How does an antibody grip a surface where charged side chains, small hydroxyl groups and hydrophobic patches lie side by side? Covering the greasy parts is favorable, but every polar group buried along the way gives up water and needs a new partner. That was the problem posed by a Roadblock/LAMTOR2 domain-containing protein from the Asgard group.

The target sequence: MAVTLVARVQLTTMEPTVLYPIDGGDEQRIAMLAGIVQIVSTALERTDDAEKANMHFMKSERGVIGYSKKGSSVIICEGDSESETSDALKAVLDSKNGSSTDISKKIDKIIQQRGKEIGDLWK

The starting antibody Fv: VH: EVQLVESGGGLVQPGGSLRLSCAASGFNIGYYGIHWVRQAPGKGLEWVAAIILYSGRIYYADSVKGRFTISADTSKNTAYLQMNSLRAEDTAVYYCSRRSANEGLGVWGQGTLVTVSS VL: DIQMTQSPSSLSASVGDRVTITCRASQDIDNNLAWYQQKPGKAPKLLIYSFDVLKSGVPSRFSGSRSGTDFTLTISSLQPEDFATYYCQQSQDVPYTFGQGTKVEIK

This is the structural model for those sequences.
Amino acid sequence: MAVTLVARVQLTTMEPTVLYPIDGGDEQRIAMLAGIVQIVSTALERTDDAEKANMHFMKSERGVIGYSKKGSSVIICEGDSESETSDALKAVLDSKNGSSTDISKKIDKIIQQRGKEIGDLWK
Amino acid sequence: EVQLVESGGGLVQPGGSLRLSCAASGFNIGYYGIHWVRQAPGKGLEWVAAIILYSGRIYYADSVKGRFTISADTSKNTAYLQMNSLRAEDTAVYYCSRRSANEGLGVWGQGTLVTVSS
Amino acid sequence: DIQMTQSPSSLSASVGDRVTITCRASQDIDNNLAWYQQKPGKAPKLLIYSFDVLKSGVPSRFSGSRSGTDFTLTISSLQPEDFATYYCQQSQDVPYTFGQGTKVEIK
């Protein structure tokens, strides 16, 4: 159970930049992100402008894709659950300076907290 | 090894045409953006064009719009820049580069020189 | 188009000096800024992307920071191999404009 991807996509070109994980990922992850960008682009075209800044969620083969417009960008996240994906989206949306290092640290804390909560349930 | 190799540069008269190639190895161009960046002798870098292969989107700098055409053949893992109606100010070393969502323009070829002169 | 104004145009420095280079965007570009190093006769080399993330293999003496639309590349202790020209580039919107470059020379 984990957040697997966070990306910022500029709306004018729909080109993504990976915010999490920072370690660069492999070509398979890049190919999956290209597919997610296409799906979200289609969904945004069908969404009223006033609603684009809301958090939106859809089911994927690997879990849940969440997205939200922020200014001239769309933030995209994929995770195991809507709750975890929502927390990751909030971490990016609340970031003042867009520092990828600070965002990555916040994402790591979300993953750690989820692991702790799951462990507590098995007690 | 991840690599880009440009070819097709040379000397051409004003009004002429050239086709540059950007051959990729070690990765599938279909998952990335391929960009052309040029540098006139003794000058800075100028972005020229991009093709975003996974979306099919194509963009040009205003200085080349209508004269240059970017394309790609994913079966050959190669991108192209067709340059028509060439002008003296198009004289430059032309680089191709790969944009990845993980890093930006992280892979560059060694460049190919285009000289537009009478 | 988004203009990227780079300063200084050139500087002279000694090995061991702390060097800073500034790039100002004409409008908000979020974190969409990269820094490149270029040596004569060579292709540019990516140093930093997303304004503060070091590309793998780039020495830790390089760092990037941001204040609003002002972006800074810092070399904490200049080494002989760092004498080169440095460019910033925005990737917020097409055309993906470069700064005019900063040449770092031996004093």
């Amino acid at each position: 159970m984990a957040v697997t991807l966070v990306a910022r996509v500029q709306l004018t070109t729909m080109e993504p930049t990976v915010l999490y994980p920072i370690d660069g990922g492999d070509e398979q992850r890049i190919a999956m992100l290209a597919g997610i960008v296409q799906i979200v682009s289609t969904a945004l075209e069908r969404t009223d402008d006033a609603e684009k800044a809301n958090m939106h969620f859809m089911k994927s083969e690997r879990g849940v894709i969440g997205y939200s417009k922020k200014g001239s960008s769309v933030i995209i996240c994929e995770g195991d659950s809507e709750s975890e994906t929502s927390d990751a989206l909030k971490a990016v949306l609340d970031s003042k300076n867009g520092s990828s290092t600070d965002i990555s640290k916040k994402i790591d804390k979300i993953i750690q907290q989820r692991g702790k909560e799951i462990g507590d349930l098995w007690k | 090894e991840v690599q880009l190799v440009e070819s097709g540069g040379g000397l051409v008269q004003p009004g002429g045409s050239l086709r540059l190639s950007c051959a990729a190895s070690g990765f599938n161009i279909g998952y990335y953006g391929i960009h052309w960046v040029r540098q006139a002798p003794g000058k800075g870098l100028e972005w020229v064009a991009a093709i975003i292969l996974y979306s099919g989107r194509i963009y040009y700098a205003d200085s080349v719009k209508g004269r240059f055409t970017i394309s790609a053949d994913t079966s050959k893992n190669t991108a192209y820049l067709q340059m028509n109606s060439l002008r003296a100010e198009d004289t430059a070393v032309y680089y191709c580069s790969r944009r990845s969502a993980n890093e930006g323009l992280g892979v560059w070829g060694q460049g190919t020189l285009v000289t537009v002169s009478s | 188009d988004i203009q990227m104004t780079q300063s200084p145009s050139s500087l002279s420095a000694s090995v061991g000096d702390r060097v800073t280079i500034t790039c100002r965007a004409s409008q908000d570009i979020d974190n969409n800024l990269a820094w490149y190093q270029q040596k004569p006769g060579k292709a540019p080399k990516l140093l930093i992307y997303s304004f503060d993330v070091l590309k793998s293999g780039v020495p830790s003496r390089f760092s990037g920071s941001r204040s609003g639309t002002d972006f800074t590349l810092t070399i904490s202790s200049l080494q002989p191999e760092d004498f080169a020209t440095y460019y910033c580039q925005q990737s917020q919107d097409v055309p993906y404009t470069f700064g005019q470059g900063t040449k770092v020379e031996i004093k």

Residues are numbered sequentially along each chain. All the structures and binding outcomes here came from computation, and none was measured. Each variant was built on the template, the best design up to that point, and compared with it.

## Heavy-chain Y54F and light-chain Y49V

Heavy-chain Y54F with light-chain Y49V was predicted to impair binding severely. In CDR-H2, Y54 had rested against target P16 and A34, and phenylalanine also reached L33 and V37. The light-chain framework position lost its slight contact with target I22. The antibody's pose shifted too, so the added hydrophobic contacts were no simple gain. We kept the template.

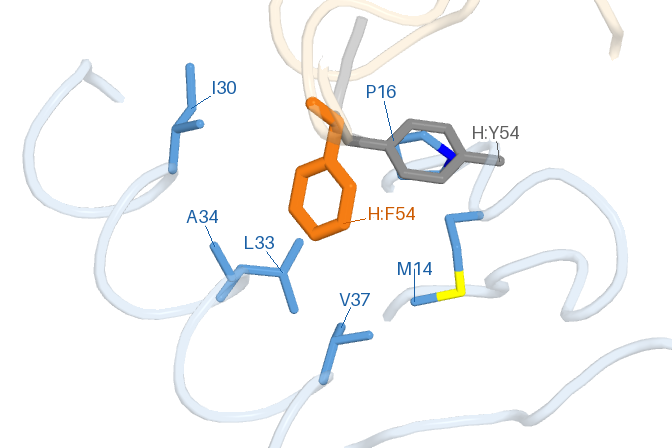
Heavy-chain Y54F near target P16, L33, A34 and V37, with the old binder laid onto the new pose, the old side chain gray, the new one orange and target residues blue. In every panel, a dashed line is a polar contact in that particular model; only those that persist from model to model count as bonds in the text.

## Light-chain D52N and Y96R

The variant with light-chain D52N and Y96R was expected to be a far weaker binder, and was dropped. D52 in CDR-L2 had hydrogen-bonded to target S99, and Y96 in CDR-L3 to target Q10, T13 and E15. Arginine might seem a natural partner for that glutamate, but the complex could no longer be modelled reliably, leaving no new contacts to interpret.

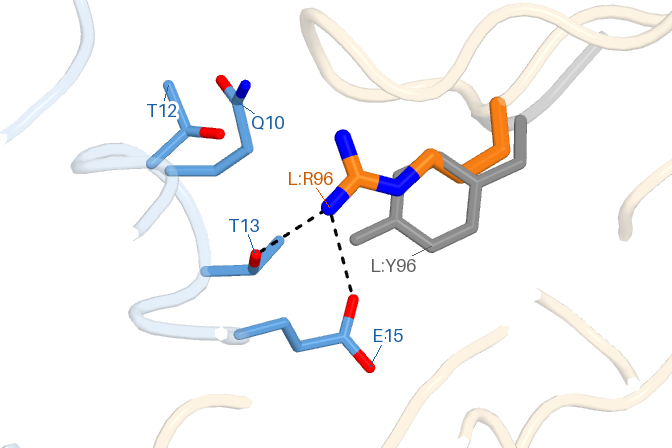
Light-chain Y96R with target Q10, T12, T13 and E15.

## Heavy-chain S55Y and light-chain V94S

Together, heavy-chain S55Y and light-chain V94S were predicted to weaken binding sharply. S55 in CDR-H2 had only grazed target Q38, whereas tyrosine covered M14, P16, A34 and V37. Light-chain position 94 stayed marginal, but nearby Y96 lost its hydrogen bond to target T13. Perhaps the new ring disturbed the fit, although either mutation could have been responsible. Neither was kept.

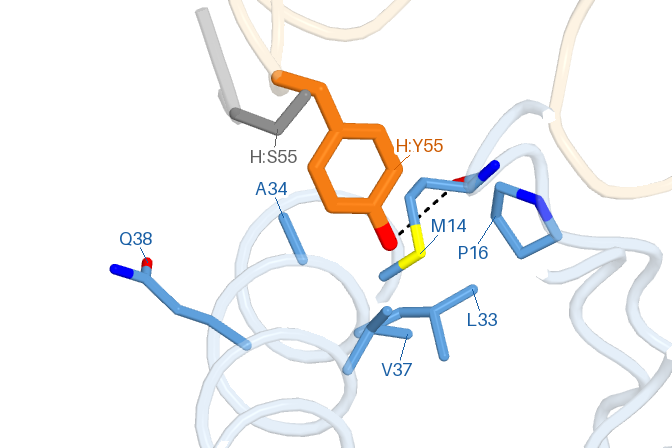
Heavy-chain S55Y beside target M14, P16, A34 and V37.

## Heavy-chain R99Y and N102Q

Heavy-chain R99Y and N102Q, both in CDR-H3, were predicted to improve binding. Tyrosine gave up arginine's salt bridge to target E15, yet still lay against that residue and hydrogen-bonded to T17 and the P16 backbone. Glutamine kept the contact with target I30 but lost G24. A neutral ring may be cheaper to bury than a charge, though the credit belonged to the pair. This became the template.

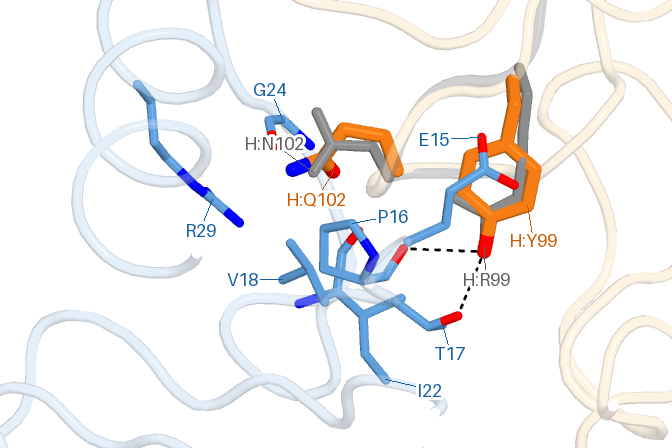
Heavy-chain R99Y and N102Q with target E15, P16, T17 and G24.

## Light-chain D30W

Light-chain D30W, in CDR-L1, was predicted to leave binding about the same. Aspartate had formed a salt bridge with target R8 and a hydrogen bond with S73. Tryptophan instead nestled among target R8, L19, V92, G98 and I103 and bonded to the S95 backbone. Hydrogen bonds to target Q10 were lost elsewhere, so gains and losses may have cancelled. The template stood.

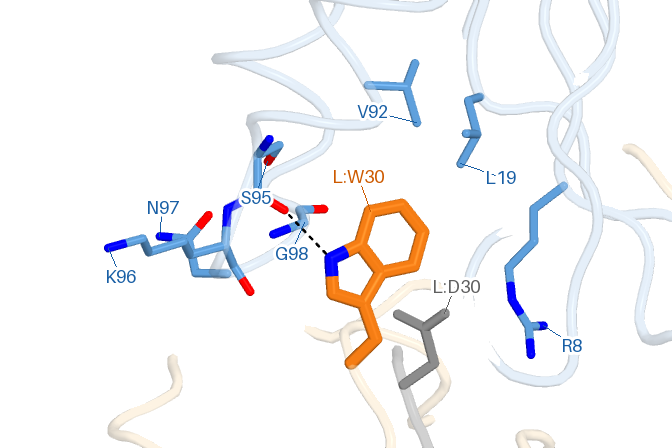
Light-chain D30W among target R8, L19, V92, S95 and G98.

## Heavy-chain G106S

Heavy-chain G106S was expected to hurt binding, and was discarded. Neither residue at this CDR-H3 position touched the target consistently, so contacts did not explain the result. Glycine may allow a loop shape that serine disfavors.

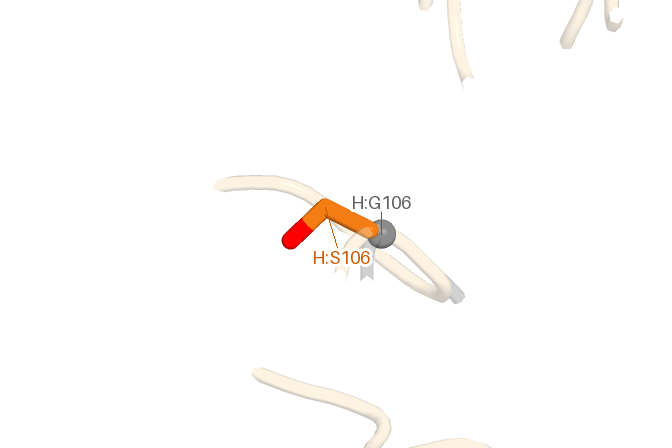
Heavy-chain G106S, with no target residue close enough to draw.

## Light-chain N31Q and Q92N

Predicted binding was essentially unchanged by light-chain N31Q and Q92N. In CDR-L1, the longer amide still bonded to target R8 but lost the G98 backbone. In CDR-L3, the shorter one kept bonds to target Q10 and the S72 side chain while losing the S72 backbone. Similar chemistry apparently served about equally well, and we stayed with the template.

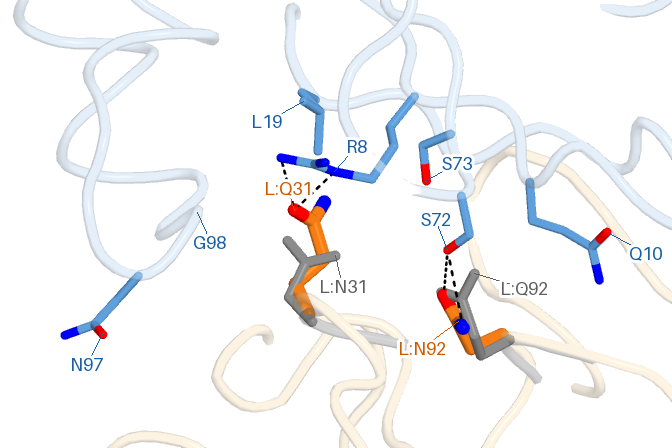
Light-chain N31Q and Q92N near target R8, Q10, S72 and G98.

## Heavy-chain Y54V and R57M

Heavy-chain Y54V with R57M was predicted to diminish binding greatly. Valine preserved the contact with target A34 and the backbone bond to Q38. Methionine, like arginine, brushed target T12 and T13, but no longer reached M14, S41 or E45. Heavy-chain Y32 also lost its bond to target E27. These modest changes did not fully explain so large a loss, and the pair was set aside.

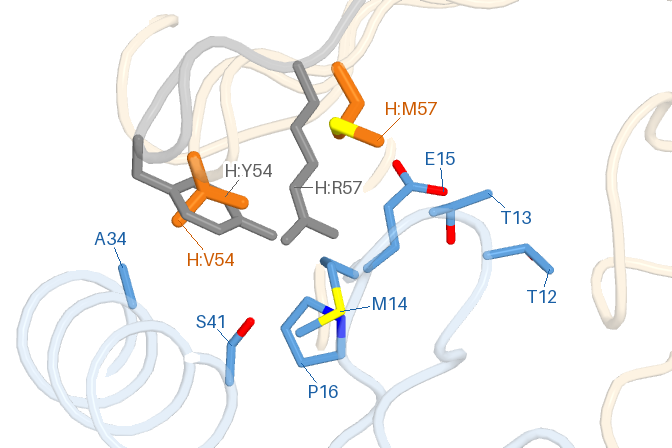
Heavy-chain Y54V and R57M with target T12, T13, M14, A34 and S41.

## Light-chain D30W and Q92N

Combining light-chain D30W and Q92N was predicted to strengthen binding. In place of aspartate's salt bridge, the indole settled among target R8, L19, K70, I75, V92, N97 and G98, with hydrogen bonds to the S95 and K96 backbones. N92 retained the bonds to target Q10 and the S72 side chain. Neither mutation had brought a predicted gain in its earlier setting, suggesting that they worked together. Both entered the template.

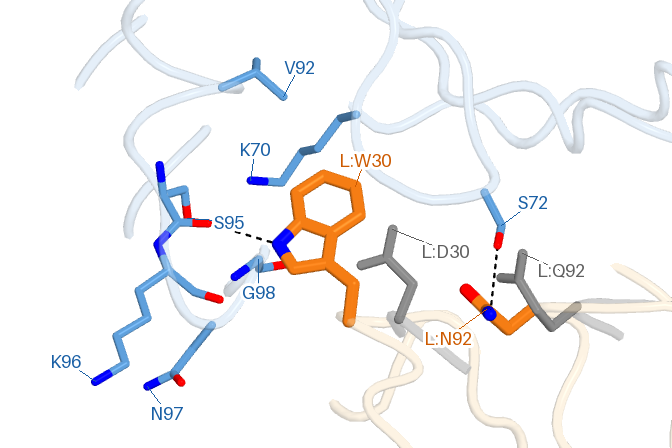
Light-chain D30W and Q92N with target K70, S72, V92, S95 and K96.

## Light-chain W30L

With light-chain W30L, the antibody was expected to be a much weaker binder. Of tryptophan's target partners, leucine kept only R8. It probably could not span the pocket, and its side chain offered neither an indole NH nor a carboxylate for hydrogen bonding. Tryptophan stayed.

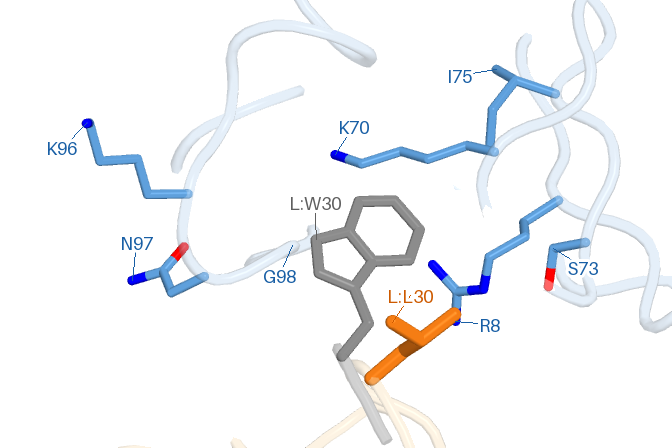
Light-chain W30L near target R8, K70, I75 and K96.

## Heavy-chain Q102N and light-chain W30D

Two reversions, heavy-chain Q102N and light-chain W30D, made little difference to predicted binding. Asparagine lost glutamine's bonds to target I22 and R29 but bonded to the G25 backbone and still touched I30. Aspartate gave up the pocket for a bond to target S73, while light-chain S91 regained its bond to target Q10. A polar arrangement thus seemed a workable alternative, but the template was unchanged.

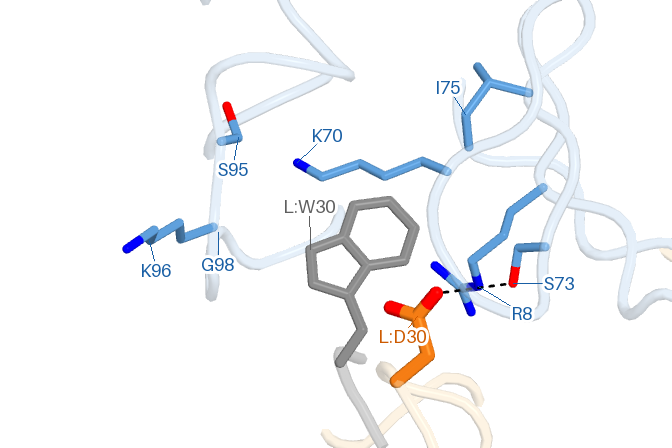
Light-chain W30D with target R8, K70, S73 and I75.

## Heavy-chain G33N and Y99F

Heavy-chain G33N and Y99F were predicted to impair binding greatly. In CDR-H1, asparagine turned a faint contact with target E15 into a hydrogen bond. Phenylalanine lay against target E15 and P16 but, lacking a hydroxyl, lost the bond to T17. That loss, or crowding where glycine had been, could have accounted for the result. We kept neither.

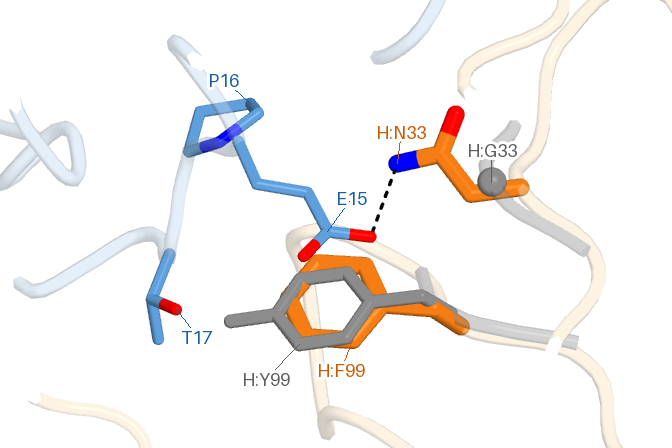
Heavy-chain G33N and Y99F around target E15, P16 and T17.

## Heavy-chain Y59N

Heavy-chain Y59N, in CDR-H2, was predicted to boost binding. Tyrosine had leaned on target T12 and T13 and bonded to the T12 backbone, whereas asparagine hardly reached either. Its heavy-chain neighbors S55 and R57, however, gained bonds to the backbones of target T13 and L11, respectively. Removing the ring may have let that target loop settle against them. This became the template.

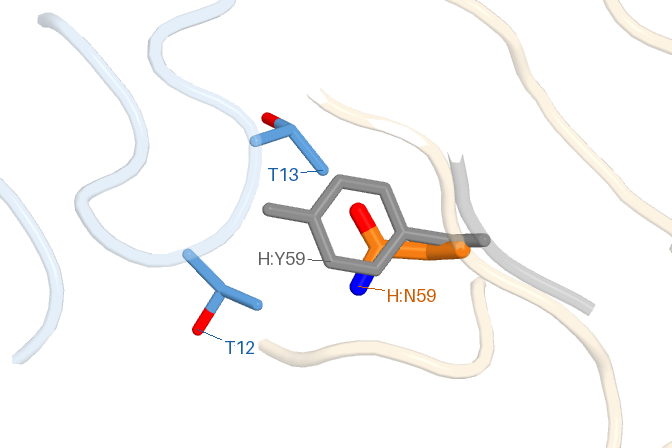
Heavy-chain Y59N beside target T12 and T13.

## Heavy-chain I52M and light-chain W30L

Heavy-chain I52M with light-chain W30L was expected to hurt binding badly, and was not kept. In CDR-H2, methionine added target P16 to isoleucine's contact with E15. Leucine lost all of tryptophan's pocket contacts, and light-chain N32 and S50 let go of target R8. Given its earlier result, leucine was the likelier cause.

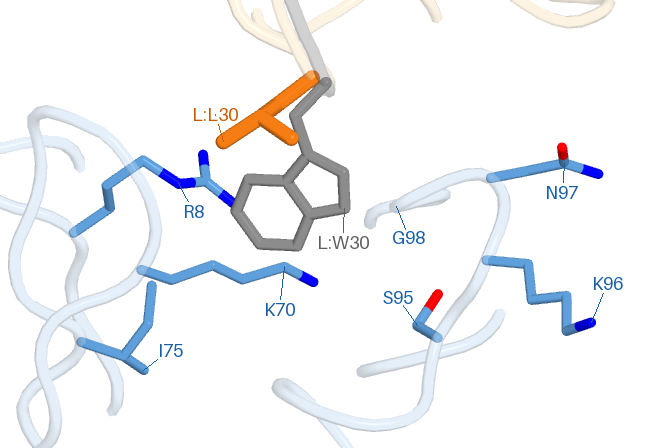
Light-chain W30L with target R8, K70, I75, S95 and K96.

## What the predictions favored

The best design carried heavy-chain Y59N, R99Y and N102Q with light-chain D30W and Q92N. It was expected to be a far stronger binder than the start, and its interface was modelled with confidence.

Its sequence: VH: EVQLVESGGGLVQPGGSLRLSCAASGFNIGYYGIHWVRQAPGKGLEWVAAIILYSGRINYADSVKGRFTISADTSKNTAYLQMNSLRAEDTAVYYCSRYSAQEGLGVWGQGTLVTVSS VL: DIQMTQSPSSLSASVGDRVTITCRASQDIWNNLAWYQQKPGKAPKLLIYSFDVLKSGVPSRFSGSRSGTDFTLTISSLQPEDFATYYCQQSNDVPYTFGQGTKVEIK

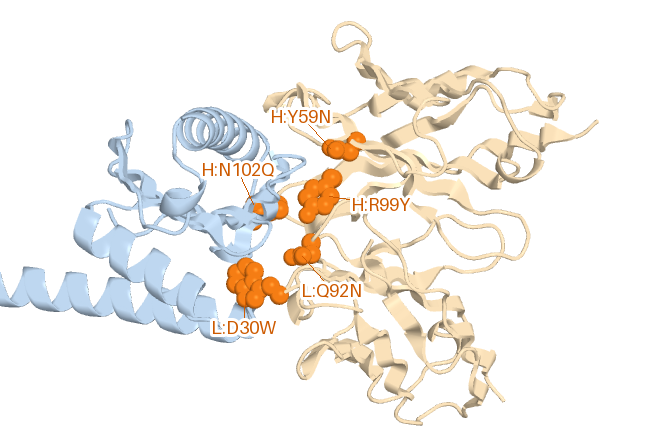
The final complex, with the target pale blue, the binder pale orange and side chains that differ from the start as orange spheres.

Along target L11 to V18, the predictions favored aromatics that could also hydrogen-bond, namely heavy-chain Y99 and light-chain Y96. They preferred asparagine to tyrosine at heavy-chain 59, with S55 and R57 bonding to the target backbone. Heavy-chain Y31, Y32 and Y54 covered the target helix from E27 to Q38, and either amide appeared workable at heavy-chain 102.

Beside target R8, they favored tryptophan at light-chain 30 paired with N92, with aspartate a plausible alternative. Light-chain N31, N32 and S50 supplied polar partners for that arginine, and D52 did so for target S99 and S100.

The clearest things to avoid were leucine at light-chain 30 and serine in place of heavy-chain G106. Replacing heavy-chain Y54 or light-chain Y96, removing the heavy-chain Y99 hydroxyl, and enlarging heavy-chain G33 or S55 were also disfavored, though each was tested only alongside another mutation.